Editing a nanobody against a DUF4926 protein

The target is a DUF4926 domain-containing protein from Mycobacteriaceae, or possibly one domain of it: MYAEHDVVVLTRDLPEEGLVAGDVGAVVGRYAAGGYEVEFTAADGSTIAVVTLASDDIRPRRRREILHVREVA

The starting nanobody, numbered sequentially along the chain: DVQLVESGGGSVQAGGSLRLSCAASGKTDGILAMGWFRQAPGKEREGVAAGGRGGSSPYYADSVKGRFTVSLDNAENTVYLQMNSLKPEDTALYYCAAAKYFSARRFSPGSVIYWGQGTQVTVSS

Predicted starting complex, target first:
């Protein structure tokens, strides 16, 4: 479903990672059982999290979506 | 509808080794990580080590880095914990856990969907 380098949007909160639904990440890997490695990066280039997620935990950006920013603590 | 079956616990002297194993049976398709928590008397349950199905670097608690090795056999839905250089402080009830996502930075109870019943590890000085 998703390819490496695809931009994806988190569909649910991951509070232990400091992430919320709507956060934008990039697919950095996948494995045959259908999981995806997704990296969430801050504006300074630092990695906030790299998480293994199911396909239902992410979605593509929609054509008409406006990007908003959220600052992590 | 998923059962986690732990084995390998027991008693050992300080400096010794133990290997825990835990097999998941049933509908495992929602499990993206497996790992271990432990709880000593009077202490909170803590994440020890975990591996993701994606094969990224495992999580280890700082207190066990270099001594414990977690490995995950995706084909058998089985997680192992090799515990070397055991210390009395490692004495605890060790719980197998299956999680709905994986992060190498932490292994928190909030990610866990299935718990094992626990296996006792006792390290005497």
């Amino acid at each position: 479903m998703y390819a490496e380098h695809d931009v994806v949007v988190l569909t649910r909160d991951l509070p232990e990672e400091g992430l919320v639904a709507g956060d934008v990440g990039a697919v950095v890997g996948r494995y045959a059982a259908g999981g995806y490695e997704v990296e969430f990066t801050a504006a300074d280039g630092s990695t906030i999290a790299v998480v293994t997620l199911a396909s239902d935990d992410i979605r593509p950006r929609r054509r008409r979506e406006i990007l908003h920013v959220r600052e992590v603590a | 509808d998923v059962q986690l079956v732990e084995s390998g616990g027991g008693s050992v002297q300080a400096g010794g080794s133990l290997r825990l194993s835990c097999a998941a049976s049933g509908k495992t398709d929602g499990i993206l990580a497996m790992g271990w928590f432990r709880q000593a008397p009077g202490k909170e349950r803590e994440g020890v080590a975990a591996g993701g199905r994606g094969g990224s670097s495992p999580y280890y608690a700082d207190s066990v880095k270099g001594r414990f090795t977690v490995s995950l056999d995706n084909a058998e839905n089985t997680v192992y914990l090799q515990m070397n250089s055991l210390k009395p402080e490692d004495t605890a009830l060790y719980y197998c856990a299956a999680a709905k996502y994986f992060s190498a930075r932490r292994f928190s109870p909030g990610s866990v969907i299935y718990w094992g019943q626990g296996t006792q590890v006792t390290v005497s000085s």

Every structure and outcome here comes from computational prediction, not from an experiment.

Problem: The starting nanobody is the initial reference. What happens when its Gly110, in CDR3, changes to Phe?

Solution: The candidate ranks about the same, so the reference stays. Neither version has a reliable placement on the target, leaving no contacts to compare.

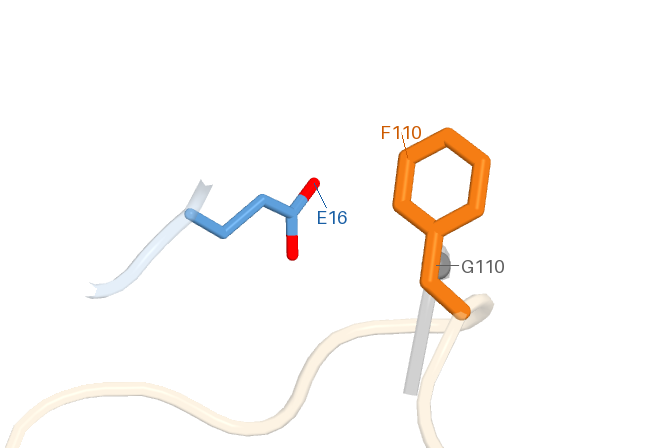
Gly110 to Phe near target Glu16, with the old side chain in gray, the new one in orange and target residues in blue. The close-ups each come from a single predicted structure, whose polar contacts are dashed; the text follows the consensus of the predictions, so the two can differ.

Problem: How does the CDR3 edit Phe102 to Ile fare?

Solution: It ranks lower and is dropped. A branched side chain replaces a flat aromatic ring, but both poses are too uncertain to reveal why that matters.

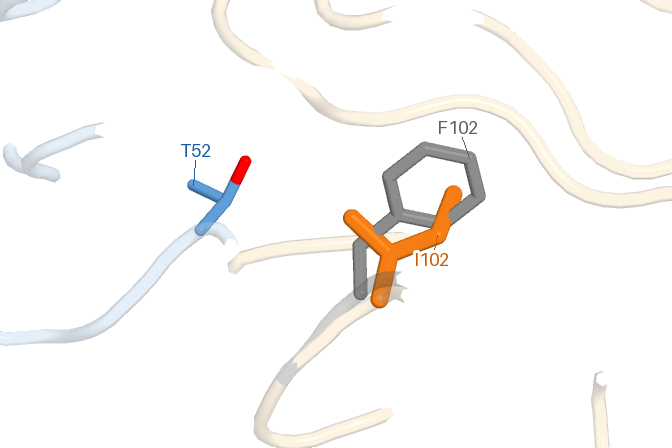
Phe102 to Ile, with target Thr52.

Problem: What about Tyr101 to Ile, next door in CDR3?

Solution: Predicted affinity falls. The edit removes both a ring and a hydroxyl, though without a dependable pose the loss cannot be tied to any contact.

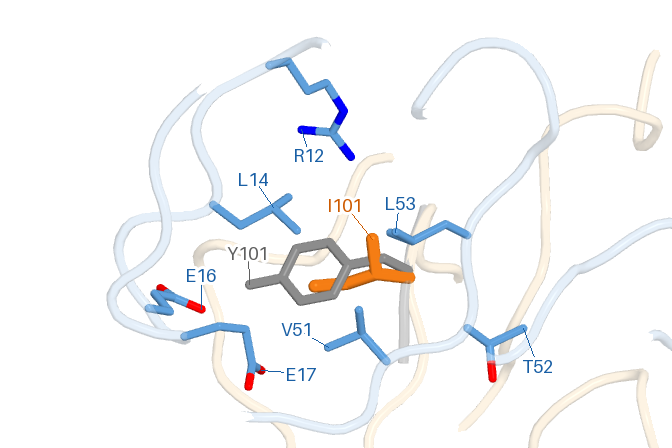
Tyr101 to Ile, with target residues including Leu14, Glu17, Val51 and Leu53.

Problem: What follows from Leu32 to Gly in CDR1?

Solution: The candidate is predicted to bind worse. Glycine gives up a hydrophobic side chain and loosens the backbone, but the binding mode is still unresolved, so the cause is unclear.

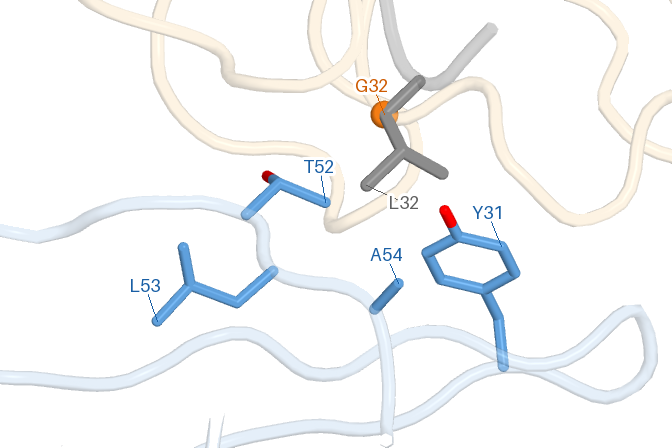
Leu32 to Gly, with target Tyr31, Thr52, Leu53 and Ala54.

Problem: What does Ser111 to Gln do in CDR3?

Solution: Predicted affinity rises, and this candidate becomes the reference. The nanobody now takes a well-defined position on the target. The longer, polar Gln111 only grazes target Glu16, too little to explain the gain, so it may act through the shape of the loop.

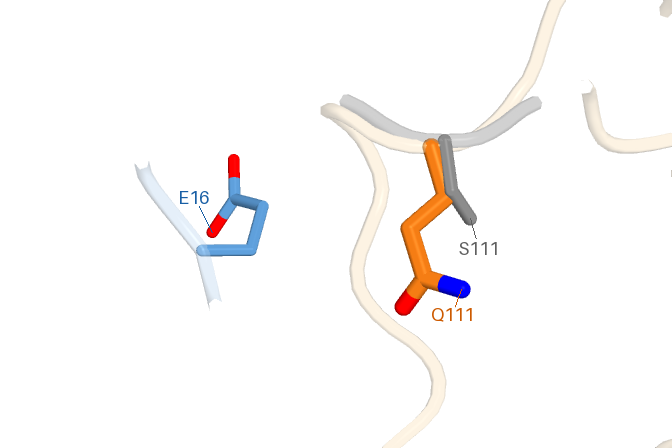
Ser111 to Gln, with target Glu16.

Problem: How do Tyr101 to Phe and Phe102 to Tyr fare together?

Solution: The pair ranks far lower, and the pose becomes uncertain. In the reference, Tyr101 rests against target Leu14, Glu17, Val51 and Leu53 and hydrogen-bonds to Glu17. Phe102 lies against target Thr52, with a hydrogen bond between their backbones. Phe at 101 has no hydroxyl to offer Glu17, but the hydroxyl added at 102 could also be responsible.

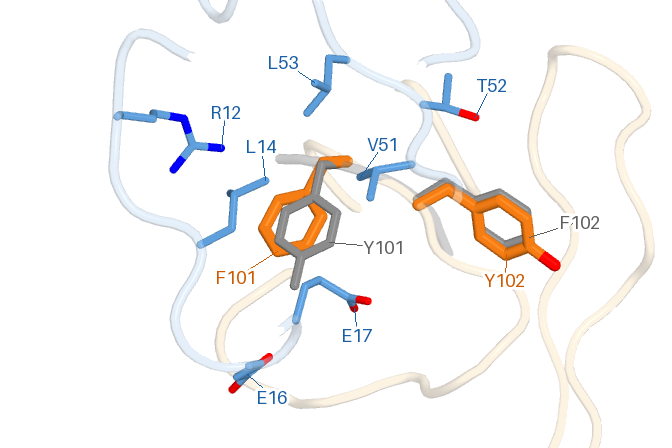
Tyr101 to Phe and Phe102 to Tyr, with target residues including Glu17, Val51 and Thr52.

Problem: What is the effect of Arg106 to Leu in CDR3?

Solution: It is predicted to destabilize the complex. Arg106 forms a salt bridge with target Glu17 and a hydrogen bond to the backbone of Glu16. Leucine still packs against both glutamates but can make neither bond. Nearby, the nanobody's Tyr101 moves its hydrogen bond from Glu17 to Glu16 and its Ser103 bonds to Glu17, apparently without making up the loss.

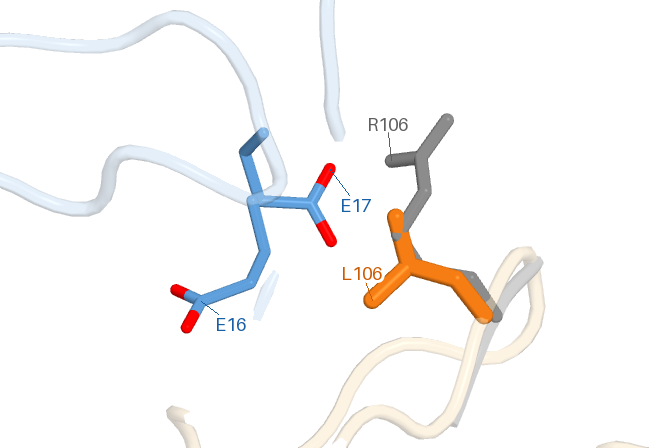
Arg106 to Leu, with target Glu16 and Glu17.

Problem: And what of Arg106 to Lys?

Solution: Predicted affinity falls sharply, and no dependable pose remains. Lysine keeps the positive charge, so charge alone seems insufficient. Arginine's longer reach and broad, hydrogen-bonding tip may be what suits target Glu16 and Glu17, though the contacts do not explain why lysine fares worse than leucine.

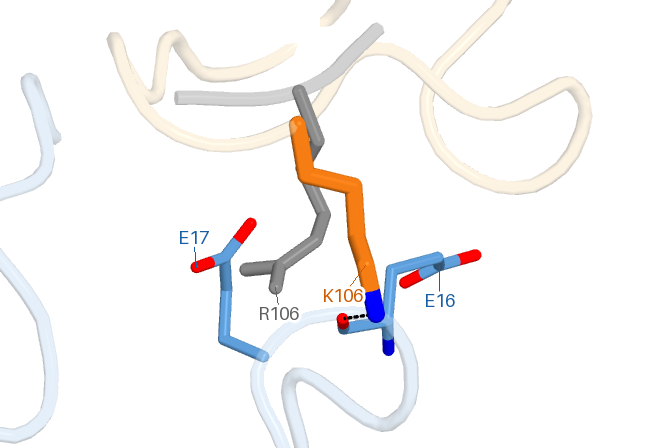
Arg106 to Lys, with target Glu16 and Glu17.

Problem: How does the reference respond to Tyr101 to Val?

Solution: The candidate is predicted to bind far worse and has no settled placement. Valine is probably too short to cover target Leu14, Val51 and Leu53, and its side chain cannot hydrogen-bond to Glu17.

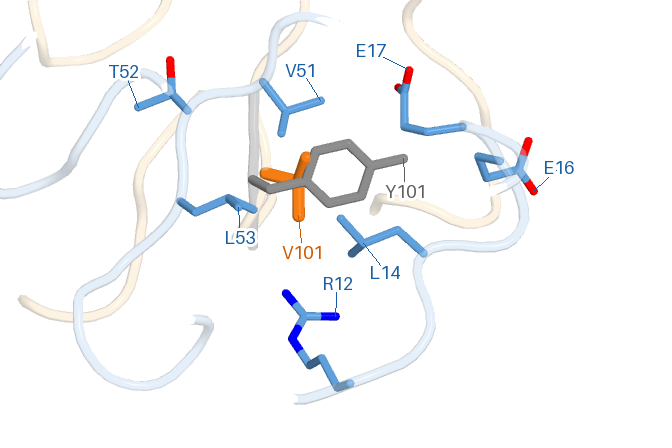
Tyr101 to Val, with target residues including Leu14, Glu17, Val51 and Leu53.

Problem: What comes of Gly54 to Asp in CDR2?

Solution: It ranks lower. Glycine only brushes target Tyr31, whereas aspartate packs against Tyr31 and Thr52 and hydrogen-bonds to Thr52. The added contacts do not explain the drop. Lost backbone freedom, or a negative charge facing an acidic target, may outweigh them.

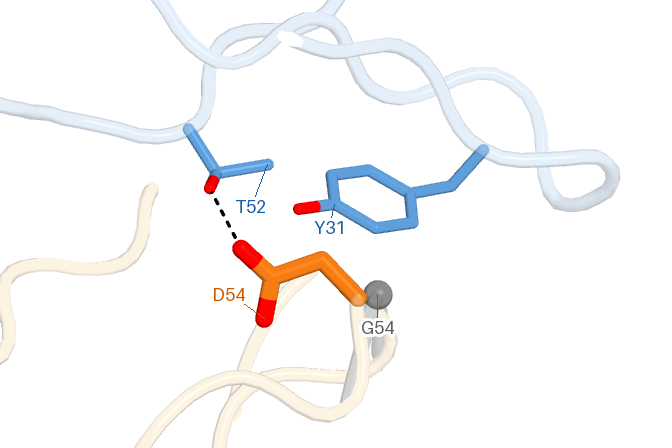
Gly54 to Asp, with target Tyr31 and Thr52.

Problem: What happens with Leu32 to Pro in CDR1 plus Ser108 to Asn in CDR3?

Solution: Together they are predicted to destabilize the complex greatly, and the pose is no longer reliable. In the reference, Leu32 lies against target Leu53 and Ala54, and Ser108 against target Glu16. Proline could distort CDR1 and asparagine could crowd Glu16, but their effects cannot be separated.

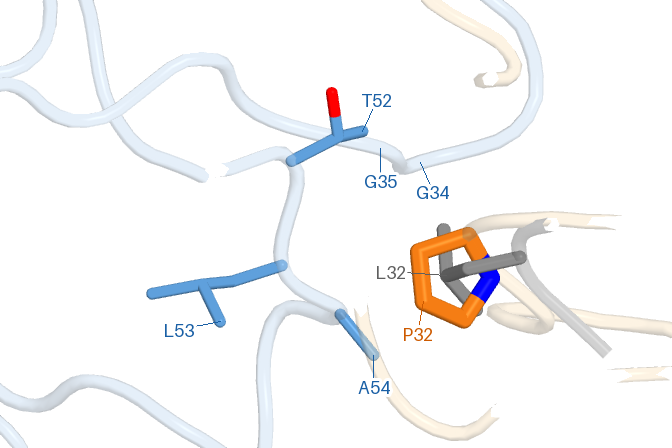
Leu32 to Pro, with target residues including Thr52, Leu53 and Ala54.

Problem: Where does Gly110 to Leu rank?

Solution: It ranks far lower, with no clear binding mode. Gly110 makes only glancing contact with target Glu16, and a bulky side chain may disturb the loop there. Phenylalanine made little difference earlier, but that design had no defined pose to lose.

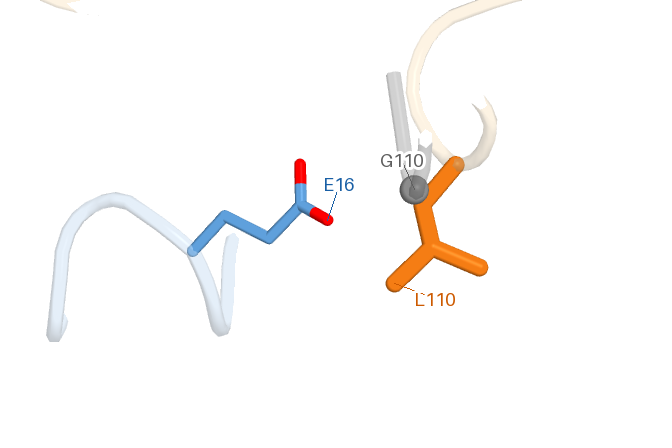
Gly110 to Leu, with target Glu16.

Problem: What do Gly52 to Asn and Ser56 to Gly do in CDR2?

Solution: Predicted affinity rises greatly, and both edits enter the reference. The nanobody's Gly52 has no consistent contact, but Asn52 packs against the target's Thr52 and hydrogen-bonds to it, a natural match of small polar groups. Ser56 skims target Tyr31, Glu37 and Thr52, while Gly56 skims only Tyr31. The new bond is a plausible reason for the gain, but neither edit is tested alone.

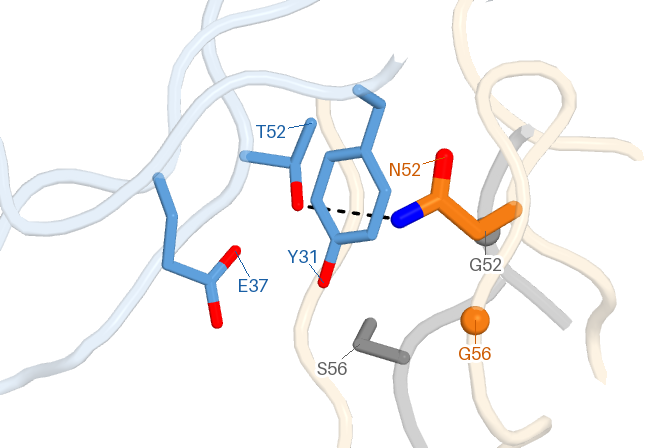
Gly52 to Asn and Ser56 to Gly, with target Tyr31, Glu37 and Thr52.

Problem: How does CDR3 take Ser103 to Tyr with Arg106 to Asn?

Solution: This candidate is predicted to bind much worse, and its placement is uncertain. Ser103 lightly touches target Glu17, Val50 and Val51, where a large ring may not fit. Neutral asparagine cannot keep the salt bridge from Arg106 to target Glu17. Either edit could account for the drop.

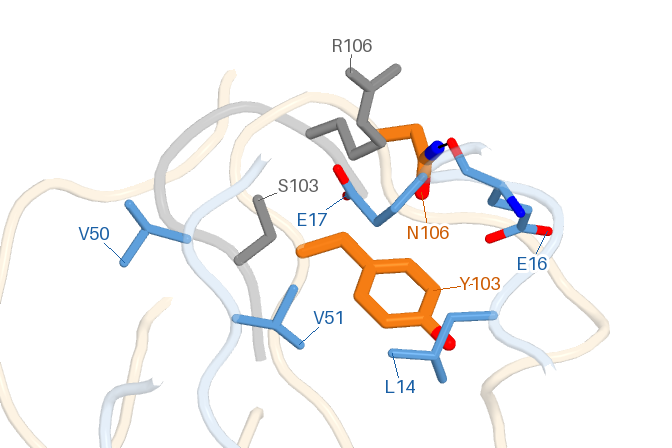
Ser103 to Tyr and Arg106 to Asn, with target residues including Glu16, Glu17, Val50 and Val51.

Problem: What results from returning Gly56 to Ser while changing Tyr101 to Trp?

Solution: The pair ranks far lower. Ser56 brushes target Tyr31 and Glu37. Trp101 keeps contact with target Leu14, Glu17 and Val51 and adds Glu16, but loses Leu53 and the hydrogen bond to Glu17. Elsewhere in the nanobody, Leu32 gains target Gly35 and Thr52, Ser103 bonds to Glu17, and Ser108 leaves Glu16. The larger ring may shift the interface, although the serine could share the blame.

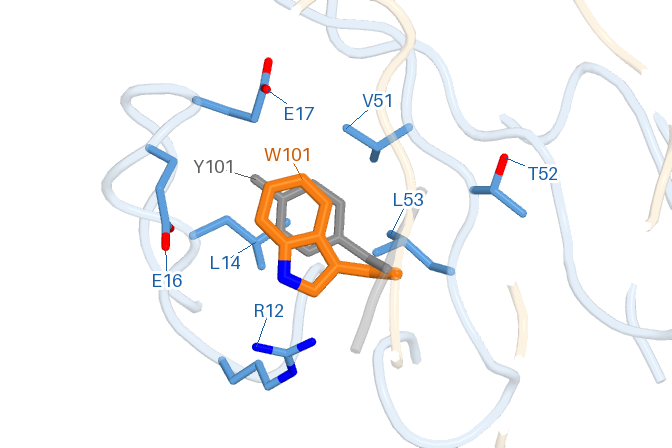
Tyr101 to Trp, with target residues including Leu14, Glu16, Glu17, Val51 and Leu53.

Problem: What is the outcome of Ile113 to Ala in CDR3?

Solution: It is predicted to stabilize the complex and becomes the reference. Neither side chain makes lasting contact with the target, so the effect is probably indirect. The nanobody's Lys100 no longer holds its positive charge near target Arg12, which may relieve repulsion, while Arg106 stops packing against target Glu16.

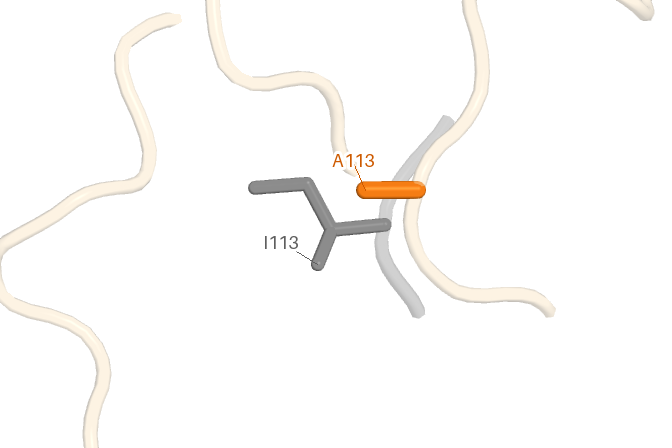
Ile113 to Ala, with no target residue close enough to draw.

Problem: What about Gly30 to Ser in CDR1 with Arg53 to Thr in CDR2?

Solution: Predicted affinity is essentially unchanged, and the reference stays. Position 30 has no regular target contact before or after, and position 53 just reaches target Ala33 either way. Both seem peripheral.

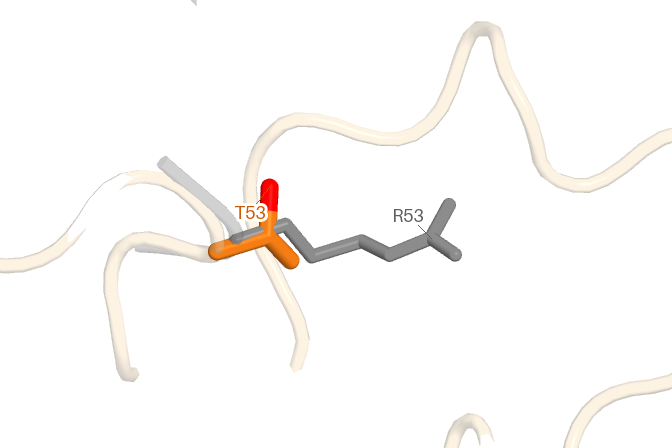
Arg53 to Thr, with no target residue close enough to draw.

Problem: How does Tyr101 to Asp fare?

Solution: It is predicted to bind far worse. Aspartate forms a salt bridge with target Arg12, and the nanobody's Arg106 regains its packing and hydrogen bond with target Glu16. However, tyrosine's packing against target Leu14, Glu17, Val51 and Leu53 disappears, along with its bond to Glu17. A salt bridge seems a poor exchange for covering this largely hydrophobic patch.

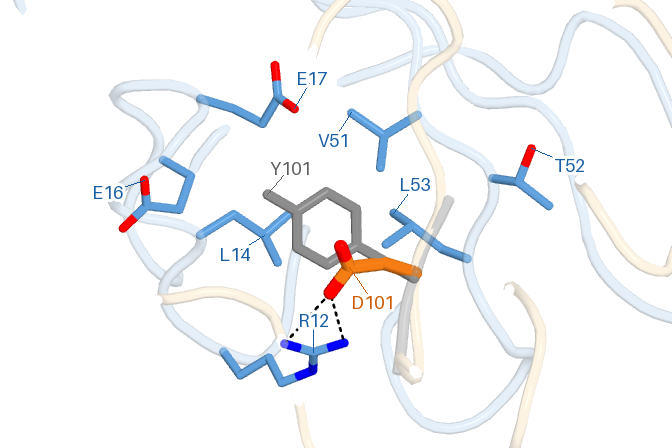
Tyr101 to Asp, with target residues including Arg12, Leu14, Glu17, Val51 and Leu53.

Problem: What does Gly55 to Phe do in CDR2?

Solution: Predicted affinity falls steeply. A faint contact with target Tyr31 gives way to packing against target Ala33, which does not explain the loss. The loop may need a backbone shape that glycine adopts more easily.

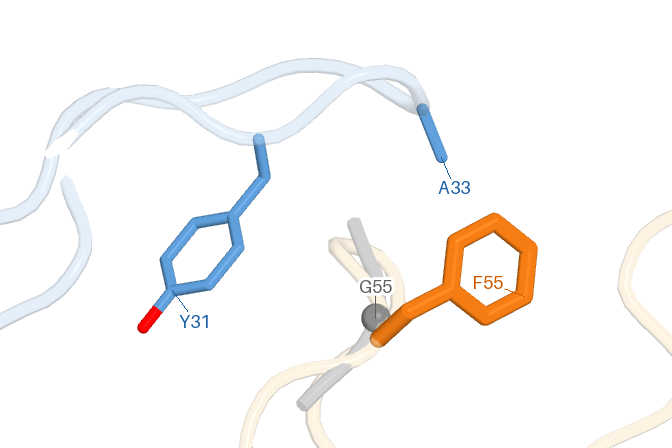
Gly55 to Phe, with target Tyr31 and Ala33.

The best design carries Gly52 to Asn, Ser56 to Gly, Ser111 to Gln and Ile113 to Ala, and ranks far higher than the start, with a confidently modelled interface. Its sequence is: DVQLVESGGGSVQAGGSLRLSCAASGKTDGILAMGWFRQAPGKEREGVAAGNRGGGSPYYADSVKGRFTVSLDNAENTVYLQMNSLKPEDTALYYCAAAKYFSARRFSPGQVAYWGQGTQVTVSS

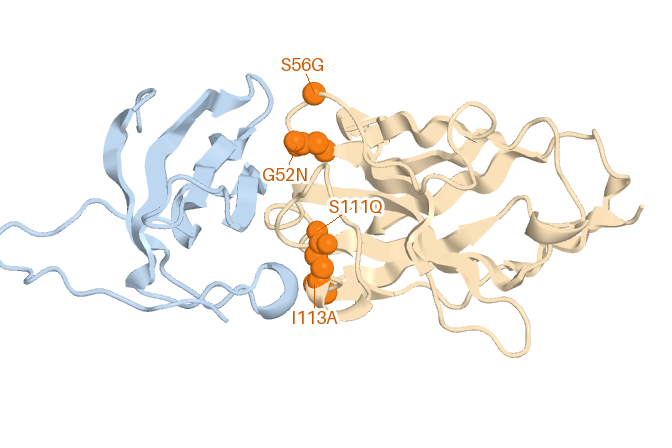
The final complex, with the target in pale blue, the nanobody in pale orange and the side chains that differ from the start as orange spheres.

For this target, the predictions favor a CDR3 with Tyr101, whose ring covers target Leu14, Val51 and Leu53 while it hydrogen-bonds to Glu17, and Arg106, which pairs with that same glutamate. Along the target's strand, they favor aromatic Phe102 and polar Asn52 against Thr52, and hydrophobic Leu32 against Thr52, Leu53 and Ala54. In supporting roles, the nanobody's Ser108 rests against target Glu16, the backbones of its Gly54 and Lys100 bond to target Ala33 and Arg12, and its Arg105 bonds to the backbone of target Ile48.

The predictions also favor Gln111 and a small side chain at 113, probably for indirect reasons. They disfavor replacing Tyr101 or Arg106, even with similar residues, placing an acid at nanobody position 54, and adding bulk at 55 or, once the pose is established, at 110.